# Reshaping a minibinder for an Amycolatopsis lipoyl-binding domain

Our starting design is a 66-residue minibinder that lays its third and fourth helices, and the loop between them, across strands and loops of a lipoyl-binding domain-containing protein from Amycolatopsis.

The target: MESGIRVSVESAEPALAGTVVCVVRCLGGPVSVGDVFELATLEHDADAPIDLRVTSIQRYDHAVDSLEPPHTAKLELKGQGMSLLARARELRGSAGAGHAGFCRWSGS

The starting binder: SIDLRRARRYLLRYYVDGDREGFVRFLRRNGISERLIRQFIEMNRDFRDPFEVLWDEFRDFLRIVQ

Predicted complex (target, then binder):
Amino acid sequence: MESGIRVSVESAEPALAGTVVCVVRCLGGPVSVGDVFELATLEHDADAPIDLRVTSIQRYDHAVDSLEPPHTAKLELKGQGMSLLARARELRGSAGAGHAGFCRWSGS
Amino acid sequence: SIDLRRARRYLLRYYVDGDREGFVRFLRRNGISERLIRQFIEMNRDFRDPFEVLWDEFRDFLRIVQ
Repeated sequence: MESGIRVSVESAEPALAGTVVCVVRCLGGPVSVGDVFELATLEHDADAPIDLRVTSIQRYDHAVDSLEPPHTAKLELKGQGMSLLARARELRGSAGAGHAGFCRWSGS
Repeated sequence: SIDLRRARRYLLRYYVDGDREGFVRFLRRNGISERLIRQFIEMNRDFRDPFEVLWDEFRDFLRIVQ
């Protein structure tokens, strides 16, 4: 599943409405609003299953629909595993569960 | 509009030498708001990636905010 979405996590903070805002850099994408992250790689290389949906993407006060490598953004995420994000190094998921476009970039 | 050659030089000093104050002052002189400068700094703290990655992001930041 190396053709999915991948971001590195710089920071994570709780936000309103039971979401978490993460500062991320896109490593494999594009990452689109509505995409789901399914795996978190934590510090010390432990993997944990998650189910976190991208509810918004913000770049320097602009809402955008997608994020391309190698750019950074604030992602708003909601779902299972939000409590793990403070310890997360990377998030991964399958690209385009409801979208036609798939990213073929597979950097590590 | 900002001179990209100079902008790259200030970003490089920040990346290599840690000259955050010089970088911030450069952006301020070029009319970029304190809020946006802070966002760029906060969103790009991890210098583990090659400089060219940060440069690509910074160029995109400048395009967005000008």

The target's Tyr60, in a loop, is surrounded by the binder's Leu36, Gln39, Phe40 and Met43 from helix 3 and Glu57, Phe61 and Ile64 from helix 4. Salt bridges reach the target's Arg25, Arg59 and Asp61.

Every structure and change in binding here is a computer prediction, not a measurement. Each candidate is made from the running best and compared with it.

## 1. Aspartate 60 to serine

We begin with the binder's aspartate 60 to serine, which is predicted to strengthen binding. The aspartate, in helix 4, forms a salt bridge with the target's Arg59 and rests against its His71. Serine keeps only a hydrogen bond to Arg59, so perhaps a small polar group fits here more comfortably. Ser60 is carried forward.

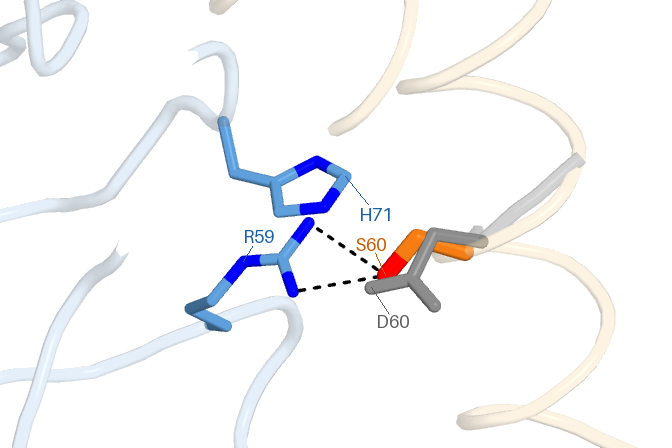
Aspartate 60 to serine, with the old side chain gray, the new one orange, and the target's Arg59 and His71 blue. The close-ups each come from a single predicted structure, whose polar contacts are dashed; the discussion ignores those that don't recur across predictions.

## 2. Valine 53 to threonine, aspartate 56 to glutamate

With valine 53 to threonine and aspartate 56 to glutamate together, the modelled interface improves. Position 53 still leans on the target's Arg25 and Pro70, and position 56 still grazes its Pro70 and His71. The target's Thr72 trades a hydrogen bond with the binder's Glu57 for one with Asn44. We cannot credit either mutation alone, and both join the running best.

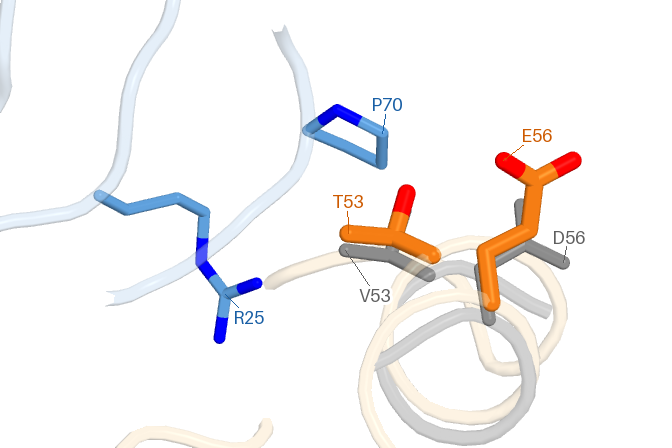
Valine 53 to threonine and aspartate 56 to glutamate, near the target's Arg25 and Pro70.

## 3. Glutamate 57 to arginine

Glutamate 57 to arginine ranks far lower. The glutamate pairs with the target's Arg59 and hydrogen-bonds to its Tyr60, His71 and Thr72 backbone. With arginine, the binder cannot be placed reliably, plausibly because a long, positive side chain now faces another arginine.

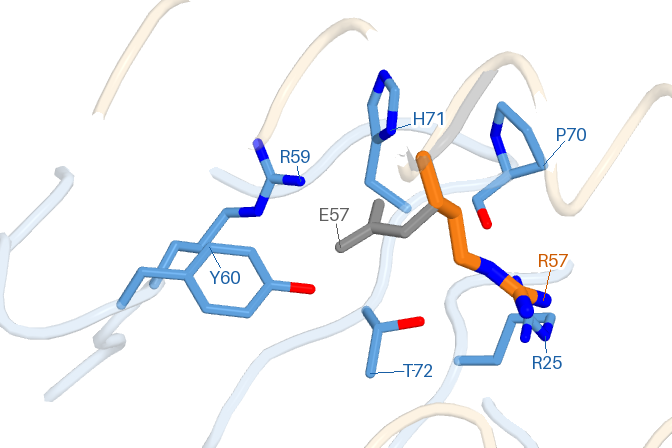
Glutamate 57 to arginine, laid onto the earlier pose, with the target's Arg59, Tyr60, His71 and Thr72.

## 4. Phenylalanine 61 to tyrosine, isoleucine 64 to alanine

Pairing phenylalanine 61 to tyrosine with isoleucine 64 to alanine is predicted to weaken binding greatly. The new ring still meets the target's Tyr60, but alanine gives up isoleucine's packing against the target's Arg59, Tyr60 and His62, leaving a backbone hydrogen bond to His62. The cost could lie in the lost packing, the added hydroxyl, or both.

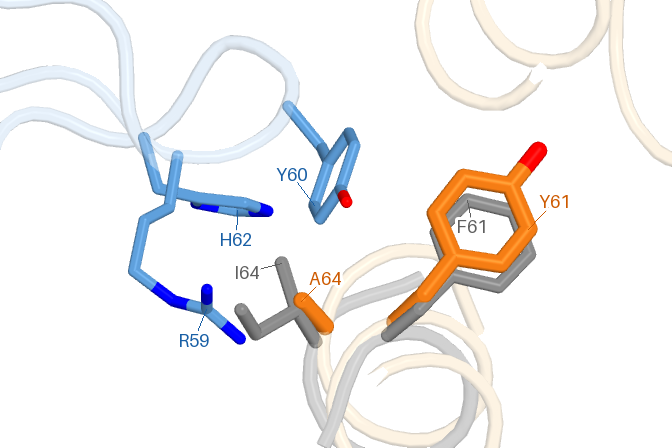
Phenylalanine 61 to tyrosine and isoleucine 64 to alanine, beside the target's Arg59, Tyr60 and His62.

## 5. Aspartate 46 to glycine

Aspartate 46 to glycine leaves the ranking about the same. This loop aspartate sits near the target's Glu10, negative against negative, whereas glycine hardly reaches it. Removing the apparent repulsion brings no clear gain, so Asp46 stays.

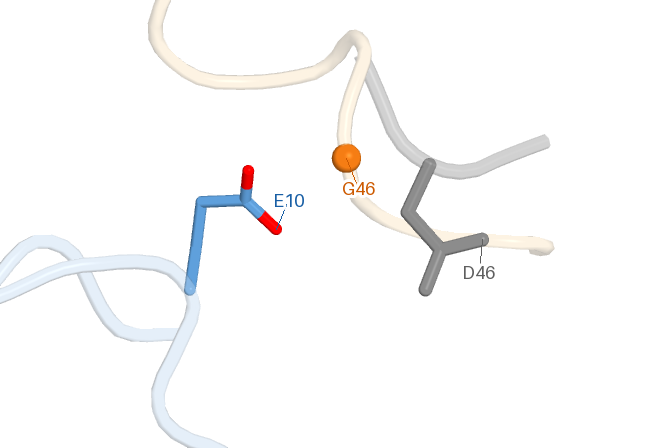
Aspartate 46 to glycine, opposite the target's Glu10.

## 6. Phenylalanine 40 to tyrosine, isoleucine 64 to arginine

Next come phenylalanine 40 to tyrosine and isoleucine 64 to arginine, and the modelled interface deteriorates sharply. Both original residues press against the target's Tyr60, and both replacements bring polar groups to that nonpolar lining. That may be the trouble, but there is no dependable pose to inspect, and we cannot separate the two effects.

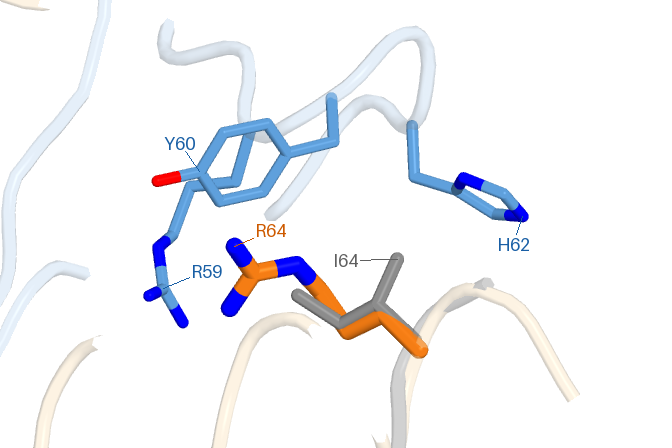
Isoleucine 64 to arginine, laid onto the earlier pose, with the target's Arg59, Tyr60 and His62.

## 7. Glutamate 57 to glutamine

Changing glutamate 57 to glutamine is predicted to weaken binding severely. Glutamine has nearly the same shape and can still hydrogen-bond, yet the complex has no trustworthy arrangement. This suggests that the negative charge, and its salt bridge with the target's Arg59, matters in its own right.

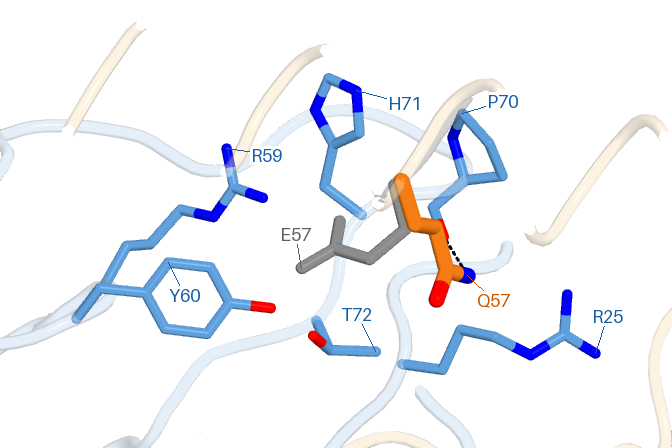
Glutamate 57 to glutamine, among the target's Arg59, Tyr60, His71 and Thr72.

## 8. Aspartate 46 to lysine

With aspartate 46 to lysine, predicted binding is essentially unchanged. Lysine removes the like-charge pairing and lies against the target's Glu10, though without a salt bridge. Negative, neutral and positive residues now rank alike here, so charge seems to count for little at this spot.

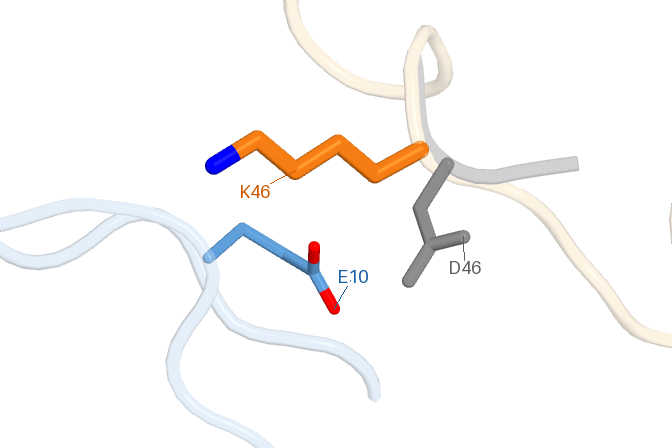
Aspartate 46 to lysine, next to the target's Glu10.

## 9. Isoleucine 64 to phenylalanine

The candidate carrying isoleucine 64 to phenylalanine ranks lower. The ring keeps contact with the target's Arg59, Tyr60 and His62 and even reaches the target's Val64. The contacts do not explain the drop, though a flat ring may fit less well than a branched chain.

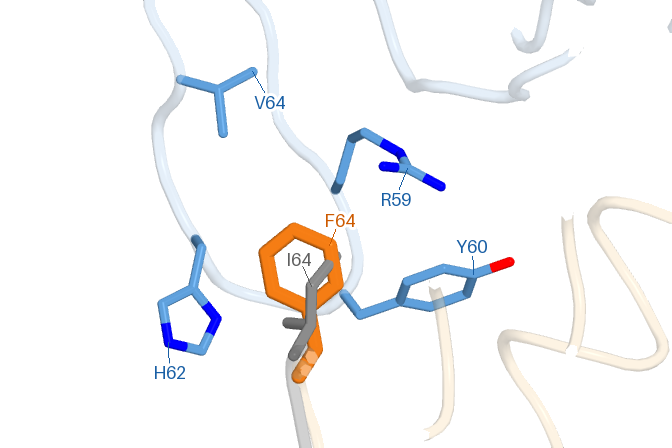
Isoleucine 64 to phenylalanine, with the target's Arg59, Tyr60, His62 and Val64.

## 10. Aspartate 49 to valine

Aspartate 49 to valine ranks higher. This loop position loses its salt bridge with the target's Arg25 but stays nestled against it, while the binder's Glu57 regains a hydrogen bond to the target's Thr72. Arginine has a hydrocarbon stem, and valine may cover it without the cost of stripping water from a carboxylate. Val49 joins Thr53, Glu56 and Ser60 in the running best.

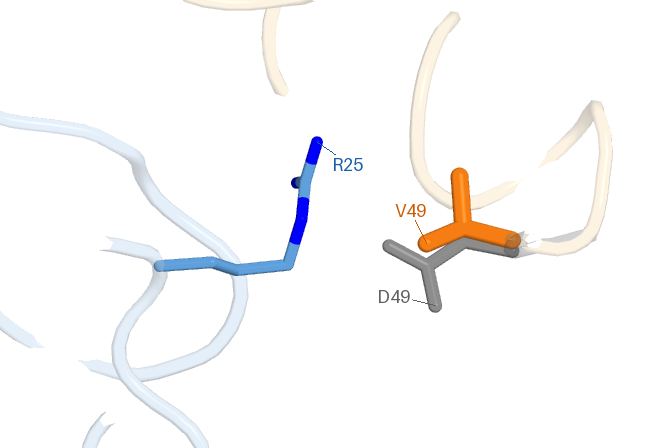
Aspartate 49 to valine, against the target's Arg25.

## 11. Glutamate 57 to aspartate

When we go from glutamate 57 to aspartate, the modelled interface deteriorates badly. Aspartate still pairs with the target's Arg59 and adds a salt bridge to its Arg25, but no longer touches Tyr60. The binder's Asn44 also loses its hydrogen bonds to the target's Tyr60 and Thr72. Apparently this position needs reach as well as charge.

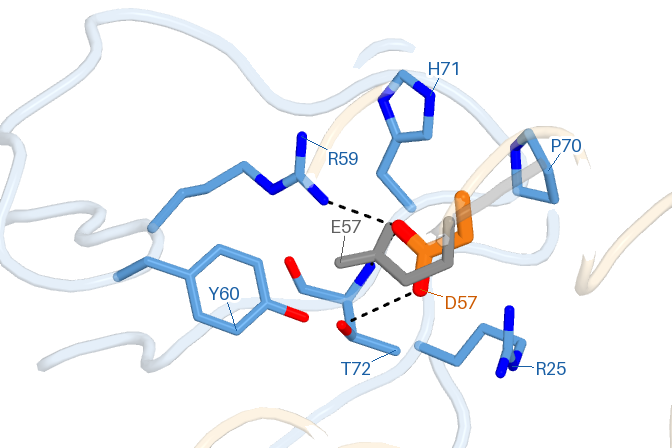
Glutamate 57 to aspartate, with the target's Arg25, Arg59, Tyr60, His71 and Thr72.

## 12. Methionine 43 to phenylalanine

Methionine 43 to phenylalanine makes no real difference to predicted binding. From helix 3, either side chain covers the target's Val23, Tyr60, Thr72, Ala73 and Lys74. This patch seems to accept both a flexible and an aromatic hydrophobic group, and Met43 remains.

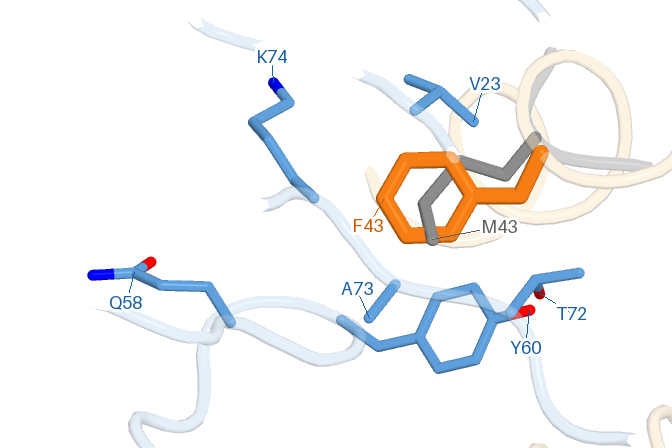
Methionine 43 to phenylalanine, over the target's Val23, Tyr60, Thr72, Ala73 and Lys74.

## 13. Asparagine 44 to phenylalanine

One residue along, asparagine 44 to phenylalanine ranks much lower. From the binder's loop, asparagine hydrogen-bonds to the target's Tyr60 and Thr72. Phenylalanine merely rests on Thr72, and the binder's Met43 and Thr53 lose touch with the target's Lys74 and Arg25, respectively. Lost hydrogen bonds and extra bulk probably both contribute.

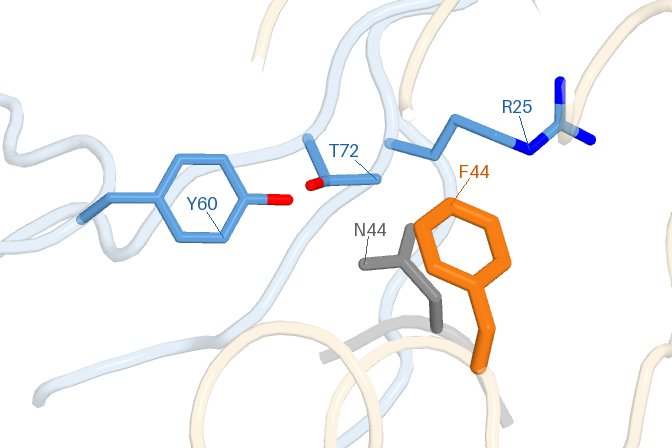
Asparagine 44 to phenylalanine, near the target's Arg25, Tyr60 and Thr72.

## 14. Phenylalanine 40 to asparagine

After phenylalanine 40 to asparagine, the modelled interface holds about level. The ring lies against the target's Tyr60, which asparagine only brushes. This particular contact appears dispensable, perhaps because other binder residues still enclose the tyrosine. The running best keeps Phe40.

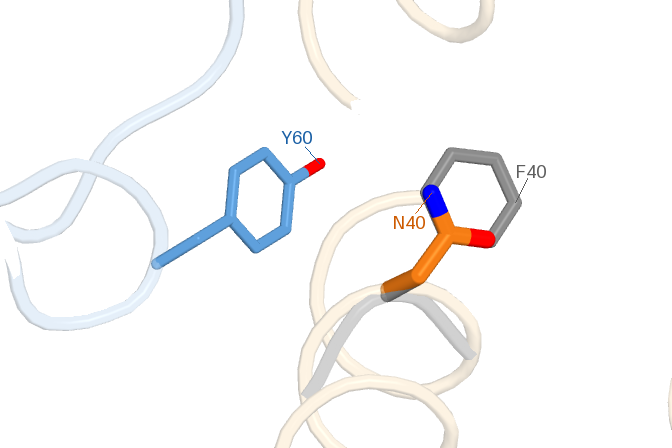
Phenylalanine 40 to asparagine, beside the target's Tyr60.

## 15. Threonine 53 to isoleucine

Threonine 53 to isoleucine ranks alongside the running best. Both side chains branch close to the backbone, and both sit against the target's Arg25 and Pro70. We can infer that threonine's hydroxyl is not essential, but with nothing gained, Thr53 stays.

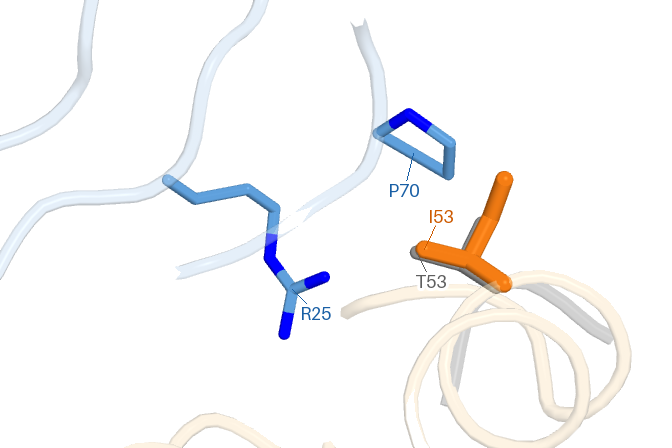
Threonine 53 to isoleucine, with the target's Arg25 and Pro70.

## 16. Phenylalanine 61 to leucine

Phenylalanine 61 to leucine is predicted to weaken binding. Leucine still touches the target's Tyr60, but the binder's Ile64 comes away from the target's Arg59 and His62, and Met43 from the target's Lys74. The larger ring may help seat the binder so that other residues can make their contacts.

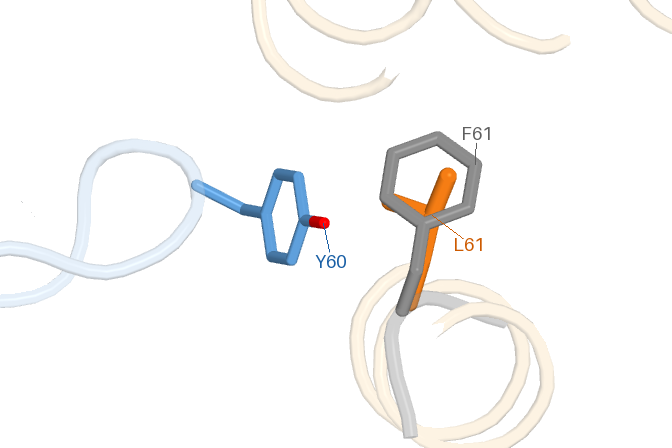
Phenylalanine 61 to leucine, against the target's Tyr60.

## 17. Glutamate 57 to glutamine

Glutamate 57 to glutamine returns, now in a binder carrying Val49, and again ranks far lower. Glutamate ties together the target's Arg59, Tyr60, His71 and Thr72, while glutamine leaves the binder's placement uncertain. The gain in the loop evidently cannot make up for the missing charge.

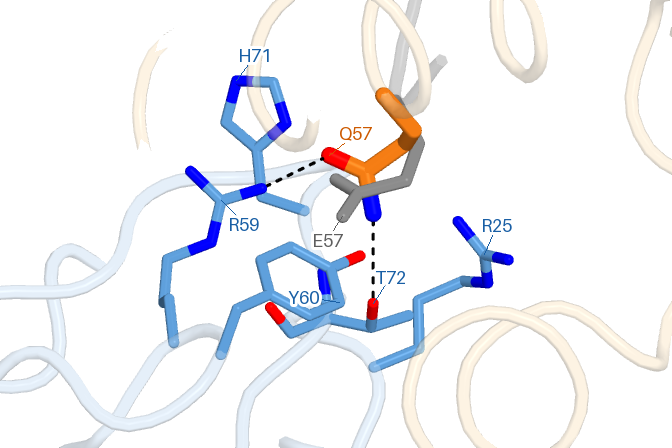
Glutamate 57 to glutamine, with the target's Arg25, Arg59, Tyr60, His71 and Thr72.

## 18. Arginine 35 to lysine

For arginine 35 to lysine, predicted binding stays much as it was. Either residue forms a salt bridge from helix 3 to the target's Asp61, so the two positive groups look interchangeable. Arg35 is retained.

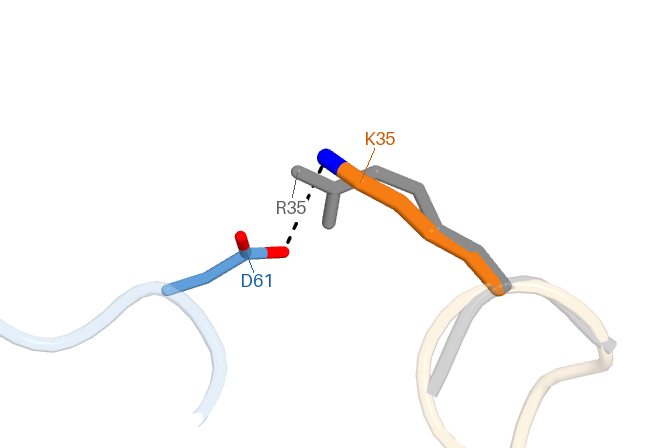
Arginine 35 to lysine, facing the target's Asp61.

## 19. Leucine 36 to lysine

Leucine 36 to lysine ranks about the same. Lysine preserves leucine's contact with the target's Tyr60, adding a hydrogen bond to that residue's backbone and a salt bridge to the target's Asp61. The cost of partly burying a charge may offset those bonds, and the mutation is not carried forward.

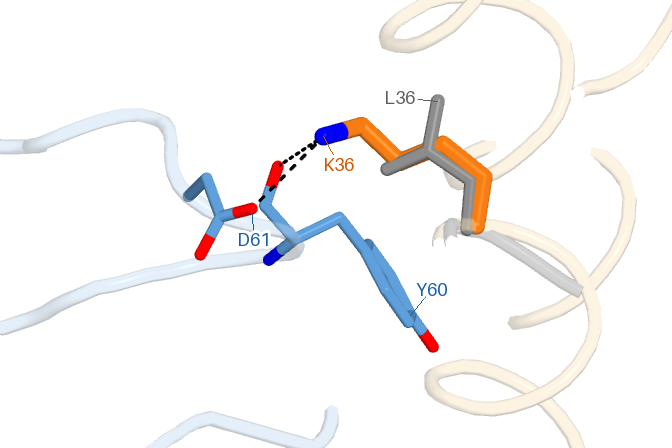
Leucine 36 to lysine, beside the target's Tyr60 and Asp61.

## What this target wants from a binder

The overall best is candidate 10, which ranks far higher than the start and has a confidently predicted interface. It carries aspartate 49 to valine, valine 53 to threonine, aspartate 56 to glutamate and aspartate 60 to serine.

Its sequence: SIDLRRARRYLLRYYVDGDREGFVRFLRRNGISERLIRQFIEMNRDFRVPFETLWEEFRSFLRIVQ

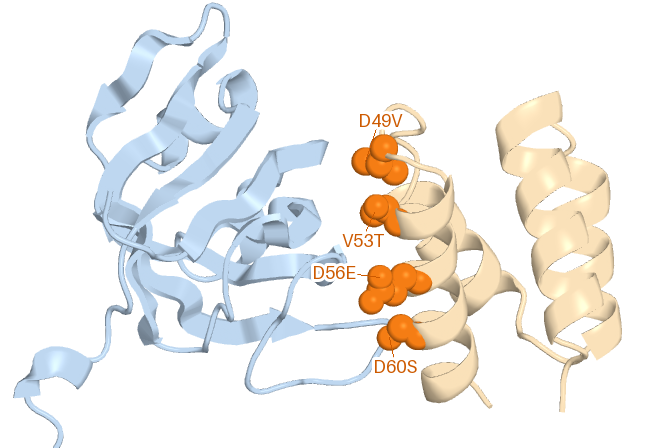
The final complex, with the target pale blue, the binder pale orange, and side chains that differ from the start as orange spheres.

The predictions favor a binder that surrounds the target's Tyr60 with precise polar contacts and well-fitted hydrophobic ones. Binder position 57 calls for glutamate, apparently for both its charge and its length, with Asn44 hydrogen-bonding alongside. Phenylalanine at 61 and isoleucine at 64 are the preferred packing residues among those tried.

Around that core, the predictions prefer valine at 49 and serine at 60 to aspartates, even at the price of salt bridges. Binder positions 35, 36, 40, 43, 46 and 53 tolerate the single mutations tried, without clear gain.

They argue against reversing, neutralizing or shortening Glu57, putting a bulky ring at 44 or 64, or shrinking Phe61 to leucine. Alanine and arginine at 64 also fare poorly, though each is seen only alongside another mutation. On this modelled surface, preserving the fit around the target's Arg59, Tyr60 and Thr72 appears to matter more than adding contacts.